An antibody Fv against a HigA family antidote protein

The target, an addiction module antidote protein of the HigA family from Enterobacterales: MTKHNPPHAGEIIADIMEDLDIGIRELARALAVAPSSASHMVAGLTSITPEMAIKLSAVLGSTPAMWLRIQAAYDLDRAEKAVDLSVLNSRYKPEPL

The starting antibody Fv: VH: DVQLQESGPSLVKPSQTLSLTCSVTGDDISRRSSSWIRKFPGNRLEYMGYVMRSGYKEYNPSLKSRISITRDTSKNQYYLDLNSVTTEDTATYYCANRWGKYWGQGTLVTVSA VL: DIVLTQSPATLSVTPGNSVSLSCRASQSVRDFLHWYQQKSHESPRLLIKFASTLESGIPSRFSGSGSGTDFTLSINSVETEDFGMYFCQQSLLFLATFGGGTKLEIK

Binder residues carry HC for the heavy chain or LC for the light chain, numbered sequentially along each; unlabelled residues belong to the target. The site includes a helix bearing acidic Asp15, Glu18 and Asp19 alongside hydrophobic Ile12, Ile16 and Leu20, and a second stretch running from Ser57 to Trp67. The heavy chain mainly faces the acidic helix, while the light chain reaches the second stretch. All structures and binding changes here are computed, and none is measured in the lab.

Q: LC Leu92, in CDR-L3, makes a backbone-to-backbone hydrogen bond with Ser62. Does LC Leu92Lys make the binder bind better?

A: Yes, predicted binding goes up, and this mutant becomes the working design. Lysine keeps that bond and adds hydrogen bonds to Ser57 and the Ser62 backbone, though LC Phe94 loses touch with Ile12. A long side chain ending in an amine probably reaches polar partners that leucine cannot use.

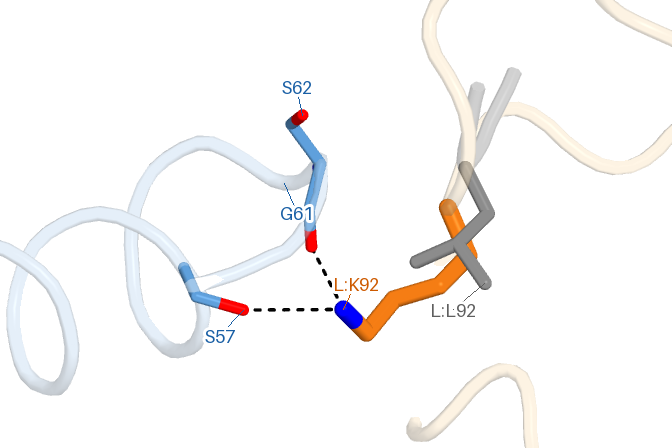
LC Leu92Lys with Ser57, Gly61 and Ser62, showing the old side chain in gray, the new in orange and target residues in blue. The close-ups each come from a single predicted structure, whose polar contacts are dashed; the discussion ignores those that don't recur across predictions.

Q: HC Ile29 has no lasting contact with the target, while LC Phe94 lies against Ile16, Gly61, Ser62 and Trp67. Does HC Ile29Val/LC Phe94Trp reduce the binder's hold?

A: No, the predicted hold becomes much firmer, and both substitutions are carried forward. Tryptophan keeps those neighbors, adds Ile12 and Ile70, and hydrogen bonds to the Leu60 backbone. HC Val29 stays out of contact. The larger ring with its NH donor plausibly suits this hydrophobic patch, although neither substitution is tested alone.

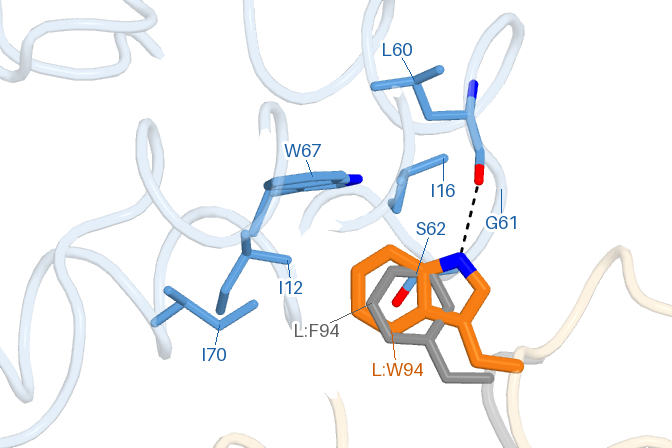
LC Phe94Trp with Ile12, Ile16, Leu60, Gly61, Ser62, Trp67 and Ile70.

Q: HC Tyr56, in CDR-H2, rests against Pro7, Ile12 and Ile70. Does HC Tyr56Phe weaken or strengthen binding?

A: Neither; predicted binding is steady, and the working design stays as it is. Phenylalanine meets the same nonpolar residues, suggesting that the hydroxyl contributes little.

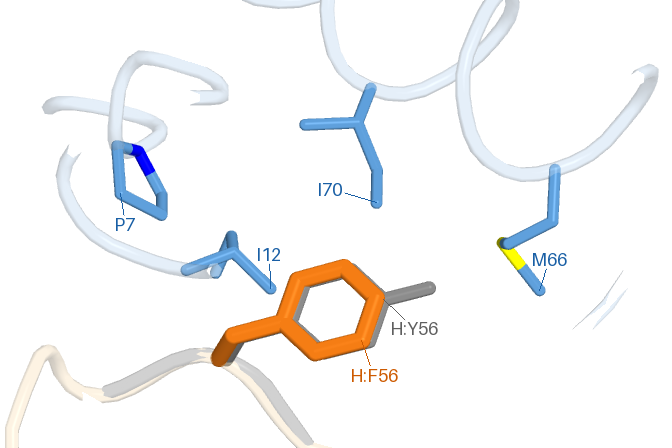
HC Tyr56Phe with Pro7, Ile12, Met66 and Ile70.

Q: HC Glu58, also in CDR-H2, makes no consistent contact with the target. If HC Glu58Leu were made, would the binder lose grip?

A: Yes, its predicted grip would loosen greatly, so glutamate stays. Leucine makes no consistent contact either, and the contacts leave this result unexplained.

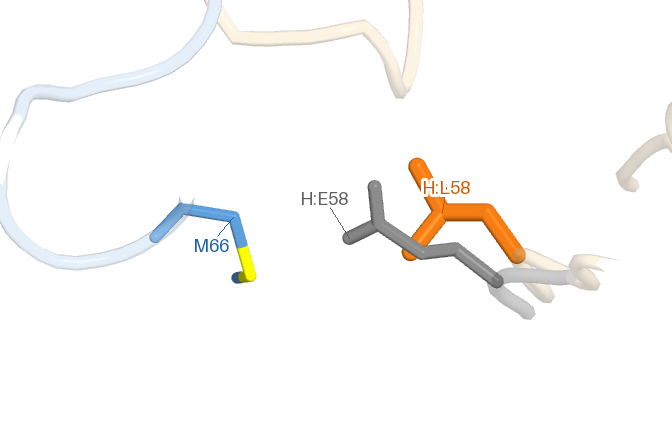
HC Glu58Leu with Met66.

Q: HC Arg32 bonds to Glu18 through a salt bridge and a backbone hydrogen bond. HC Arg53 bridges to Asp15 and Glu18, HC Ser54 hydrogen bonds to Asp15, and HC Tyr56 covers Pro7, Ile12 and Ile70. Is HC Arg32Gln/Arg53Gly/Ser54Thr/Tyr56Asp worse at binding than the working design?

A: Yes, it is predicted to be far worse and is dropped. Glutamine still hydrogen bonds to Glu18, and glycine and threonine bond to Asp15 through their backbones, but these positions make no salt bridges. Aspartate retains only Ile12. Removing positive charge and adding negative charge beside an acidic helix is a likely cause, though the substitutions cannot be judged separately.

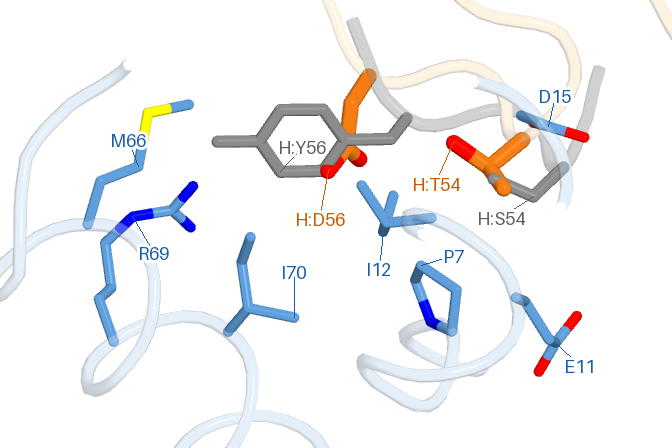
HC Ser54Thr/Tyr56Asp with Pro7, Glu11, Ile12, Asp15 and Ile70.

Q: HC Trp99, in CDR-H3, touches Ile16, Asp19 and Leu20. Does HC Trp99Met improve binding?

A: No, predicted binding stays about the same, and the mutant is not kept. Methionine holds on to Asp19 and Leu20 but misses Ile16, and HC Ser33 loses its backbone bond to Asp19. A flexible hydrophobic side chain seems sufficient here.

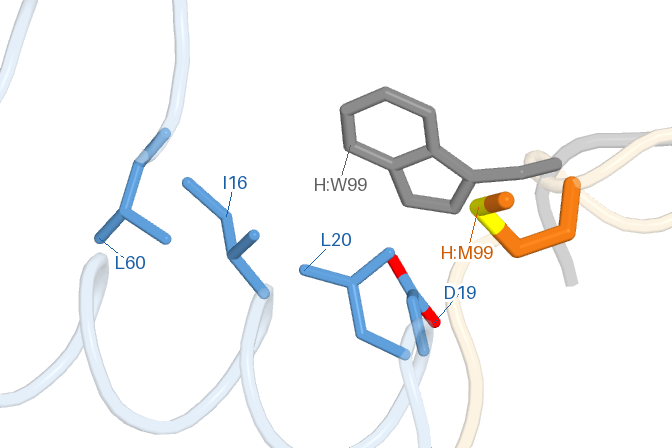
HC Trp99Met with Ile16, Asp19, Leu20 and Leu60.

Q: LC Arg30 leans on Ala58 and hydrogen bonds to its backbone, while HC Tyr56 sits against Pro7, Ile12 and Ile70. Does HC Tyr56Phe/LC Arg30Ile reduce the hold?

A: No, the predicted hold is essentially unaffected, and the working design stands. Phenylalanine again preserves the ring's contacts. Isoleucine touches Ala58 without the hydrogen bond, and LC Lys92 loses its bond to the Ser57 backbone. Those bonds appear dispensable.

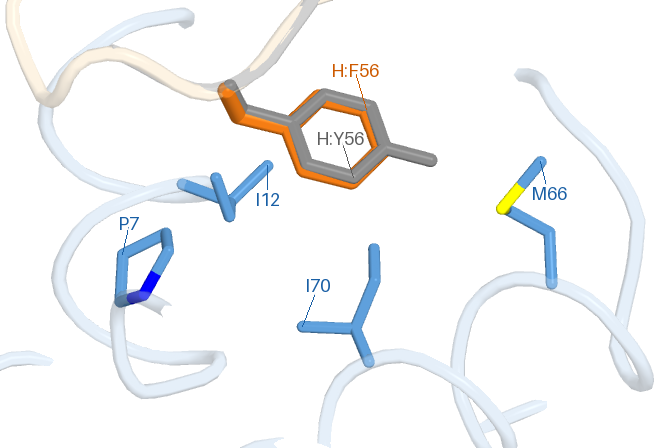
HC Tyr56Phe with Pro7, Ile12, Met66 and Ile70.

Q: HC Arg32 pairs with Glu18, HC Tyr56 meets Pro7, Ile12 and Ile70, LC Phe50 touches Leu20, and LC Leu93 touches Ser62. Does HC Arg32Met/Tyr56His/LC Phe50Met/Leu93Ile weaken or strengthen binding?

A: It weakens predicted binding and is set aside. HC Met32 leaves the target, histidine loses Pro7, and isoleucine only grazes Ser62 and Thr63, while LC Met50 keeps Leu20. HC Ser33 also stops bonding to Asp19. Lost polar contacts along the acidic helix may account for part of the decline.

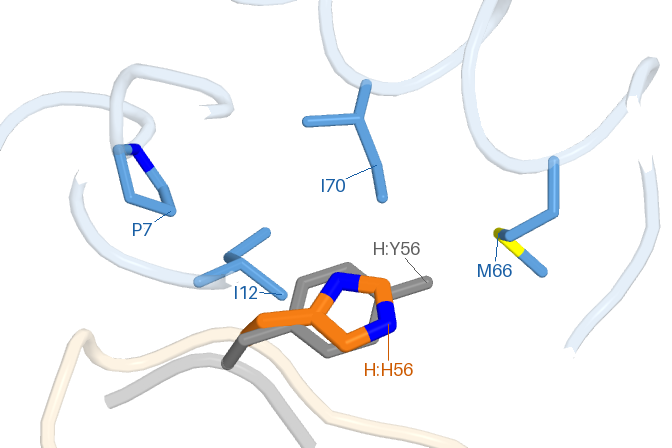
HC Tyr56His with Pro7, Ile12, Met66 and Ile70.

Q: HC Arg98 only brushes Glu18, Asp19 and Asp21. Would HC Arg98Lys loosen the grip?

A: No, the predicted grip stays about the same, and arginine remains. Lysine makes no lasting contact, which suggests that the arginine's glancing contacts add little in this design.

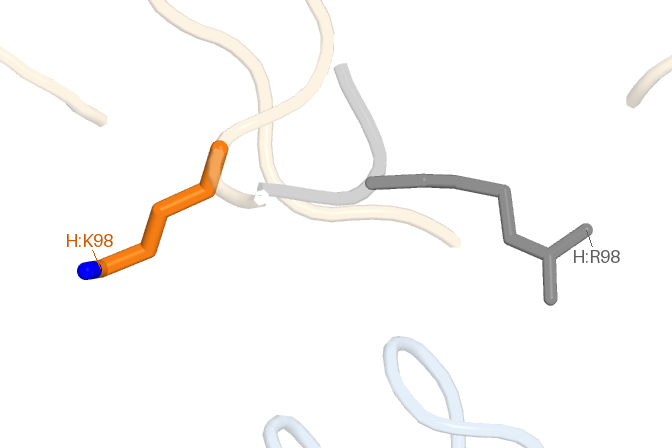
HC Arg98Lys, with the old binder laid onto the new pose and no target residue close enough to be drawn.

Q: HC Ser33 hydrogen bonds to Asp19, HC Arg53 bridges to Asp15 and Glu18, LC Phe50 meets Leu20, and LC Leu93 meets Ser62. Is HC Ser33Phe/Arg53Lys/LC Phe50Tyr/Leu93Thr a poorer binder than the working design?

A: Yes, it is predicted to be worse, so it is left behind. HC Phe33 spreads over Asp15, Ile16 and Asp19, keeping the backbone bond but losing the side-chain one. Lysine retains the Glu18 salt bridge but not the one to Asp15. Tyrosine scarcely reaches Leu20, and threonine loses Ser62. Setting a ring against carboxylates while giving up their polar partners may be costly, but no single substitution can be blamed.

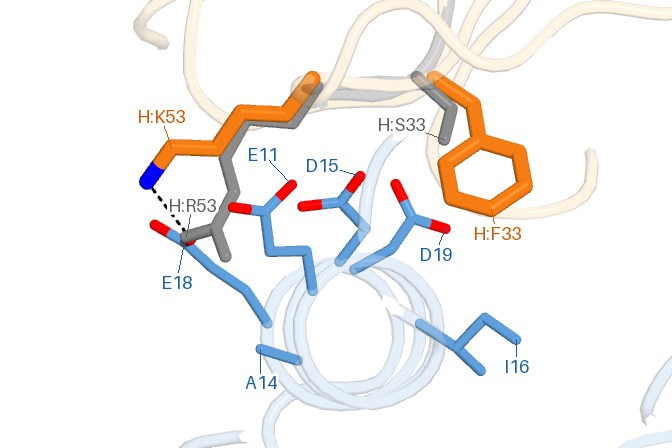
HC Ser33Phe/Arg53Lys with Asp15, Ile16, Glu18 and Asp19.

Q: HC Arg98 still sits at the fringe of Glu18, Asp19 and Asp21. Does HC Arg98Ile make the binder bind better?

A: No, predicted binding hardly moves, and the working design is unchanged. Isoleucine settles against Asp19, while HC Trp99 loses Leu20. Together with the lysine result, this suggests that the position needs neither arginine nor a positive charge.

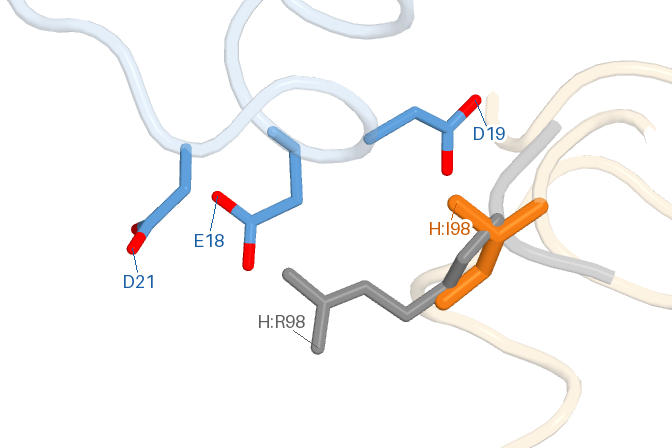
HC Arg98Ile with Glu18, Asp19 and Asp21.

Q: HC Arg32 bonds to Glu18, and LC Phe32 lies along Ala58, Val59, Leu60 and Gly61. Does HC Arg32Asn/LC Phe32Gln reduce the hold?

A: Yes, the predicted hold is sharply reduced, and the mutant is discarded. Neither amide stays in contact, and HC Ser33 loses its bonds to Asp19. The binder probably suffers from giving up a charge pair on one side and a broad nonpolar contact on the other, in unknown proportions.

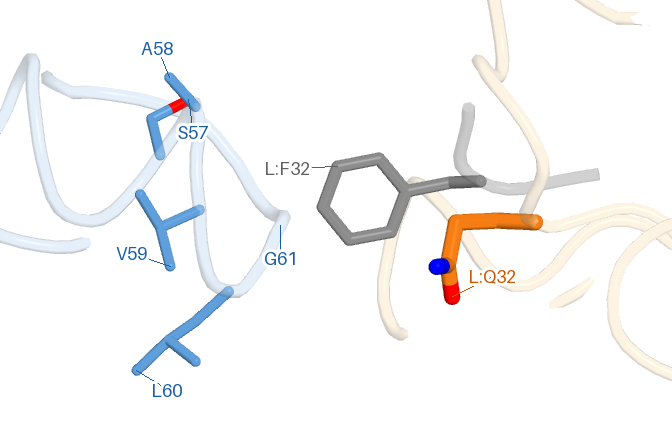
LC Phe32Gln with Ser57, Ala58, Val59, Leu60 and Gly61.

Q: HC Ser33 bonds to Asp19, HC Tyr56 covers Pro7, Ile12 and Ile70, HC Arg98 skims the acidic residues, and HC Trp99 touches Ile16, Asp19 and Leu20. Does HC Ser33Thr/Tyr56Phe/Arg98Gly/Trp99Met weaken or strengthen binding?

A: It strengthens predicted binding, and the whole set enters the working design. Threonine preserves the Asp19 bonds, phenylalanine keeps the ring's neighbors, glycine just grazes Asp19, and methionine meets Asp19 and Leu20. HC Arg53 now also lies against Glu18. HC Tyr56Phe and HC Trp99Met each changed little alone, so the gain may come from the other substitutions or from the combination; the contacts do not settle it.

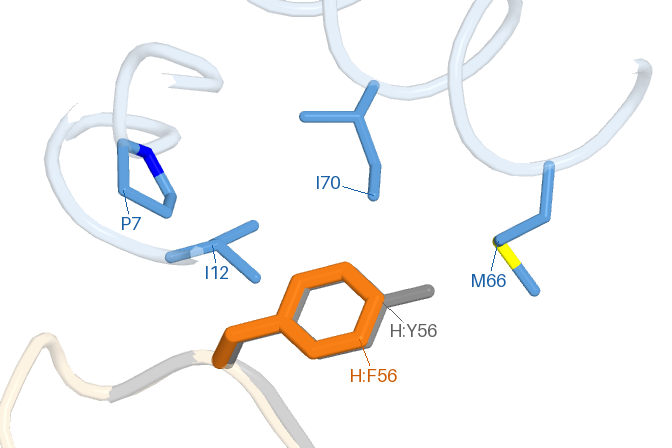
HC Tyr56Phe with Pro7, Ile12, Met66 and Ile70.

Q: HC Arg32 now bridges to Asp21 and bonds to the Glu18 backbone, while HC Arg53 bridges to Asp15 and Glu18. LC Leu93 touches Ser62, and LC Trp94 covers the patch around Ile12, Ile16, Trp67 and Ile70. Would HC Arg32Tyr/Arg53Val/LC Leu93Gln/Trp94Glu lose grip?

A: Yes, its predicted grip would loosen greatly, and it is not adopted. The modelled complex is too uncertain to read contacts from. Removing both arginines while placing a carboxylate at a hydrophobic patch would be expected to hurt.

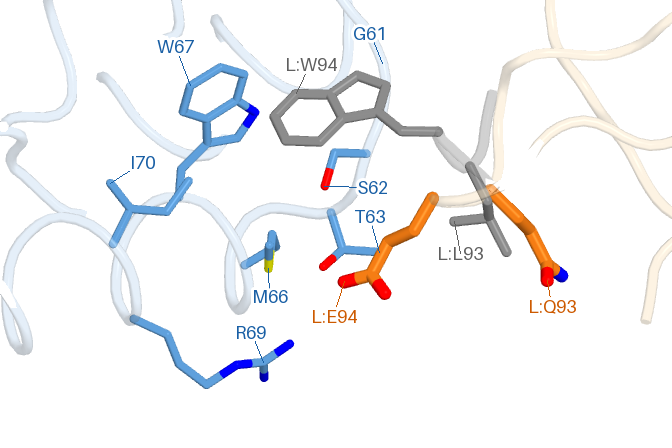
LC Leu93Gln/Trp94Glu with Gly61, Ser62, Thr63, Trp67 and Ile70.

Q: HC Arg32 and HC Arg53 form those same salt bridges, HC Gly98 lies at the edge of Asp19, and LC Phe50 meets Leu20. Is HC Arg32Val/Arg53Tyr/Gly98Asn/LC Phe50Asp worse at binding than the working design?

A: Yes, it is predicted to be worse, and the working design stays. Valine and aspartate lose contact, tyrosine offers only a backbone bond to Asp15, and asparagine remains marginal. HC Thr33 loses its backbone bond to Asp19. HC Arg31 gains a salt bridge to Asp15, apparently too little to offset the losses.

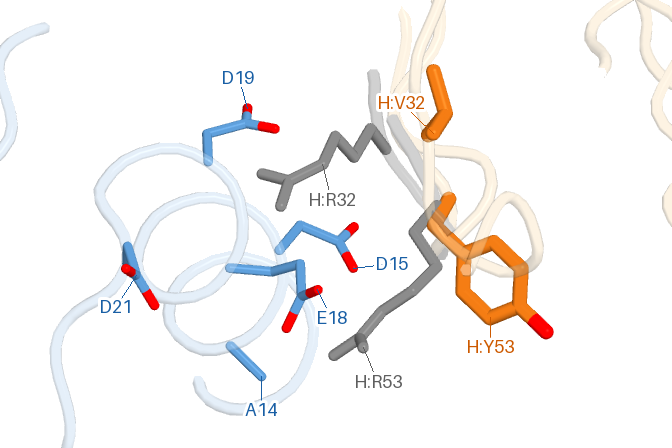
HC Arg32Val/Arg53Tyr with Asp15, Glu18, Asp19 and Asp21.

The best design overall carries HC Ile29Val/Ser33Thr/Tyr56Phe/Arg98Gly/Trp99Met and LC Leu92Lys/Phe94Trp. It is predicted to bind far better than the start, with a confidently modelled interface.

Its sequence: VH: DVQLQESGPSLVKPSQTLSLTCSVTGDDVSRRTSSWIRKFPGNRLEYMGYVMRSGFKEYNPSLKSRISITRDTSKNQYYLDLNSVTTEDTATYYCANGMGKYWGQGTLVTVSA VL: DIVLTQSPATLSVTPGNSVSLSCRASQSVRDFLHWYQQKSHESPRLLIKFASTLESGIPSRFSGSGSGTDFTLSINSVETEDFGMYFCQQSKLWLATFGGGTKLEIK

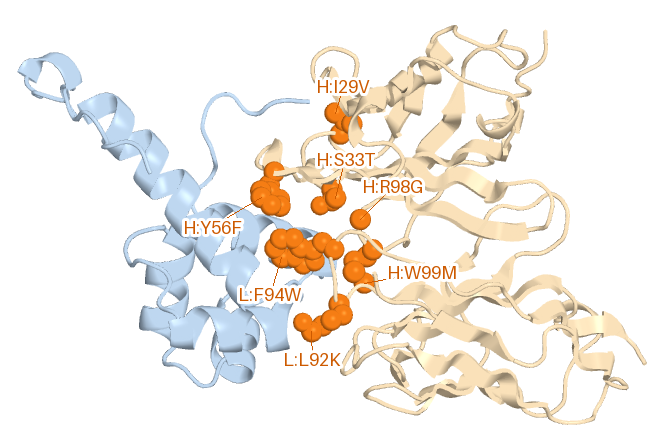
The whole final complex, with the target pale blue, the binder pale orange and side chains that differ from the start as orange spheres.

Along the acidic helix, the predictions favor arginines at HC 32 and HC 53 to pair with Asp15, Glu18 and Asp21, backed by small hydroxyl side chains at HC 33 and HC 54 for Asp19 and Asp15. Every mutant replacing either arginine fares worse, though always alongside other substitutions.

For the nonpolar surfaces, they favor tryptophan at LC 94 against Ile12, Ile16, Trp67 and Ile70, phenylalanine or tyrosine at HC 56 over Pro7, and phenylalanine at LC 32 along Ala58 to Gly61. Leu20 is served by phenylalanine at LC 50 and methionine or tryptophan at HC 99. Lysine at LC 92 suits Ser57 and Ser62, while HC 98 and LC 30 appear tolerant.

The predictions argue against stripping positive charge from HC 32 and HC 53, against mutants that put acidic or amide side chains in place of these aromatic rings, and against leucine in place of HC Glu58, even though that residue shows no lasting contact with the target.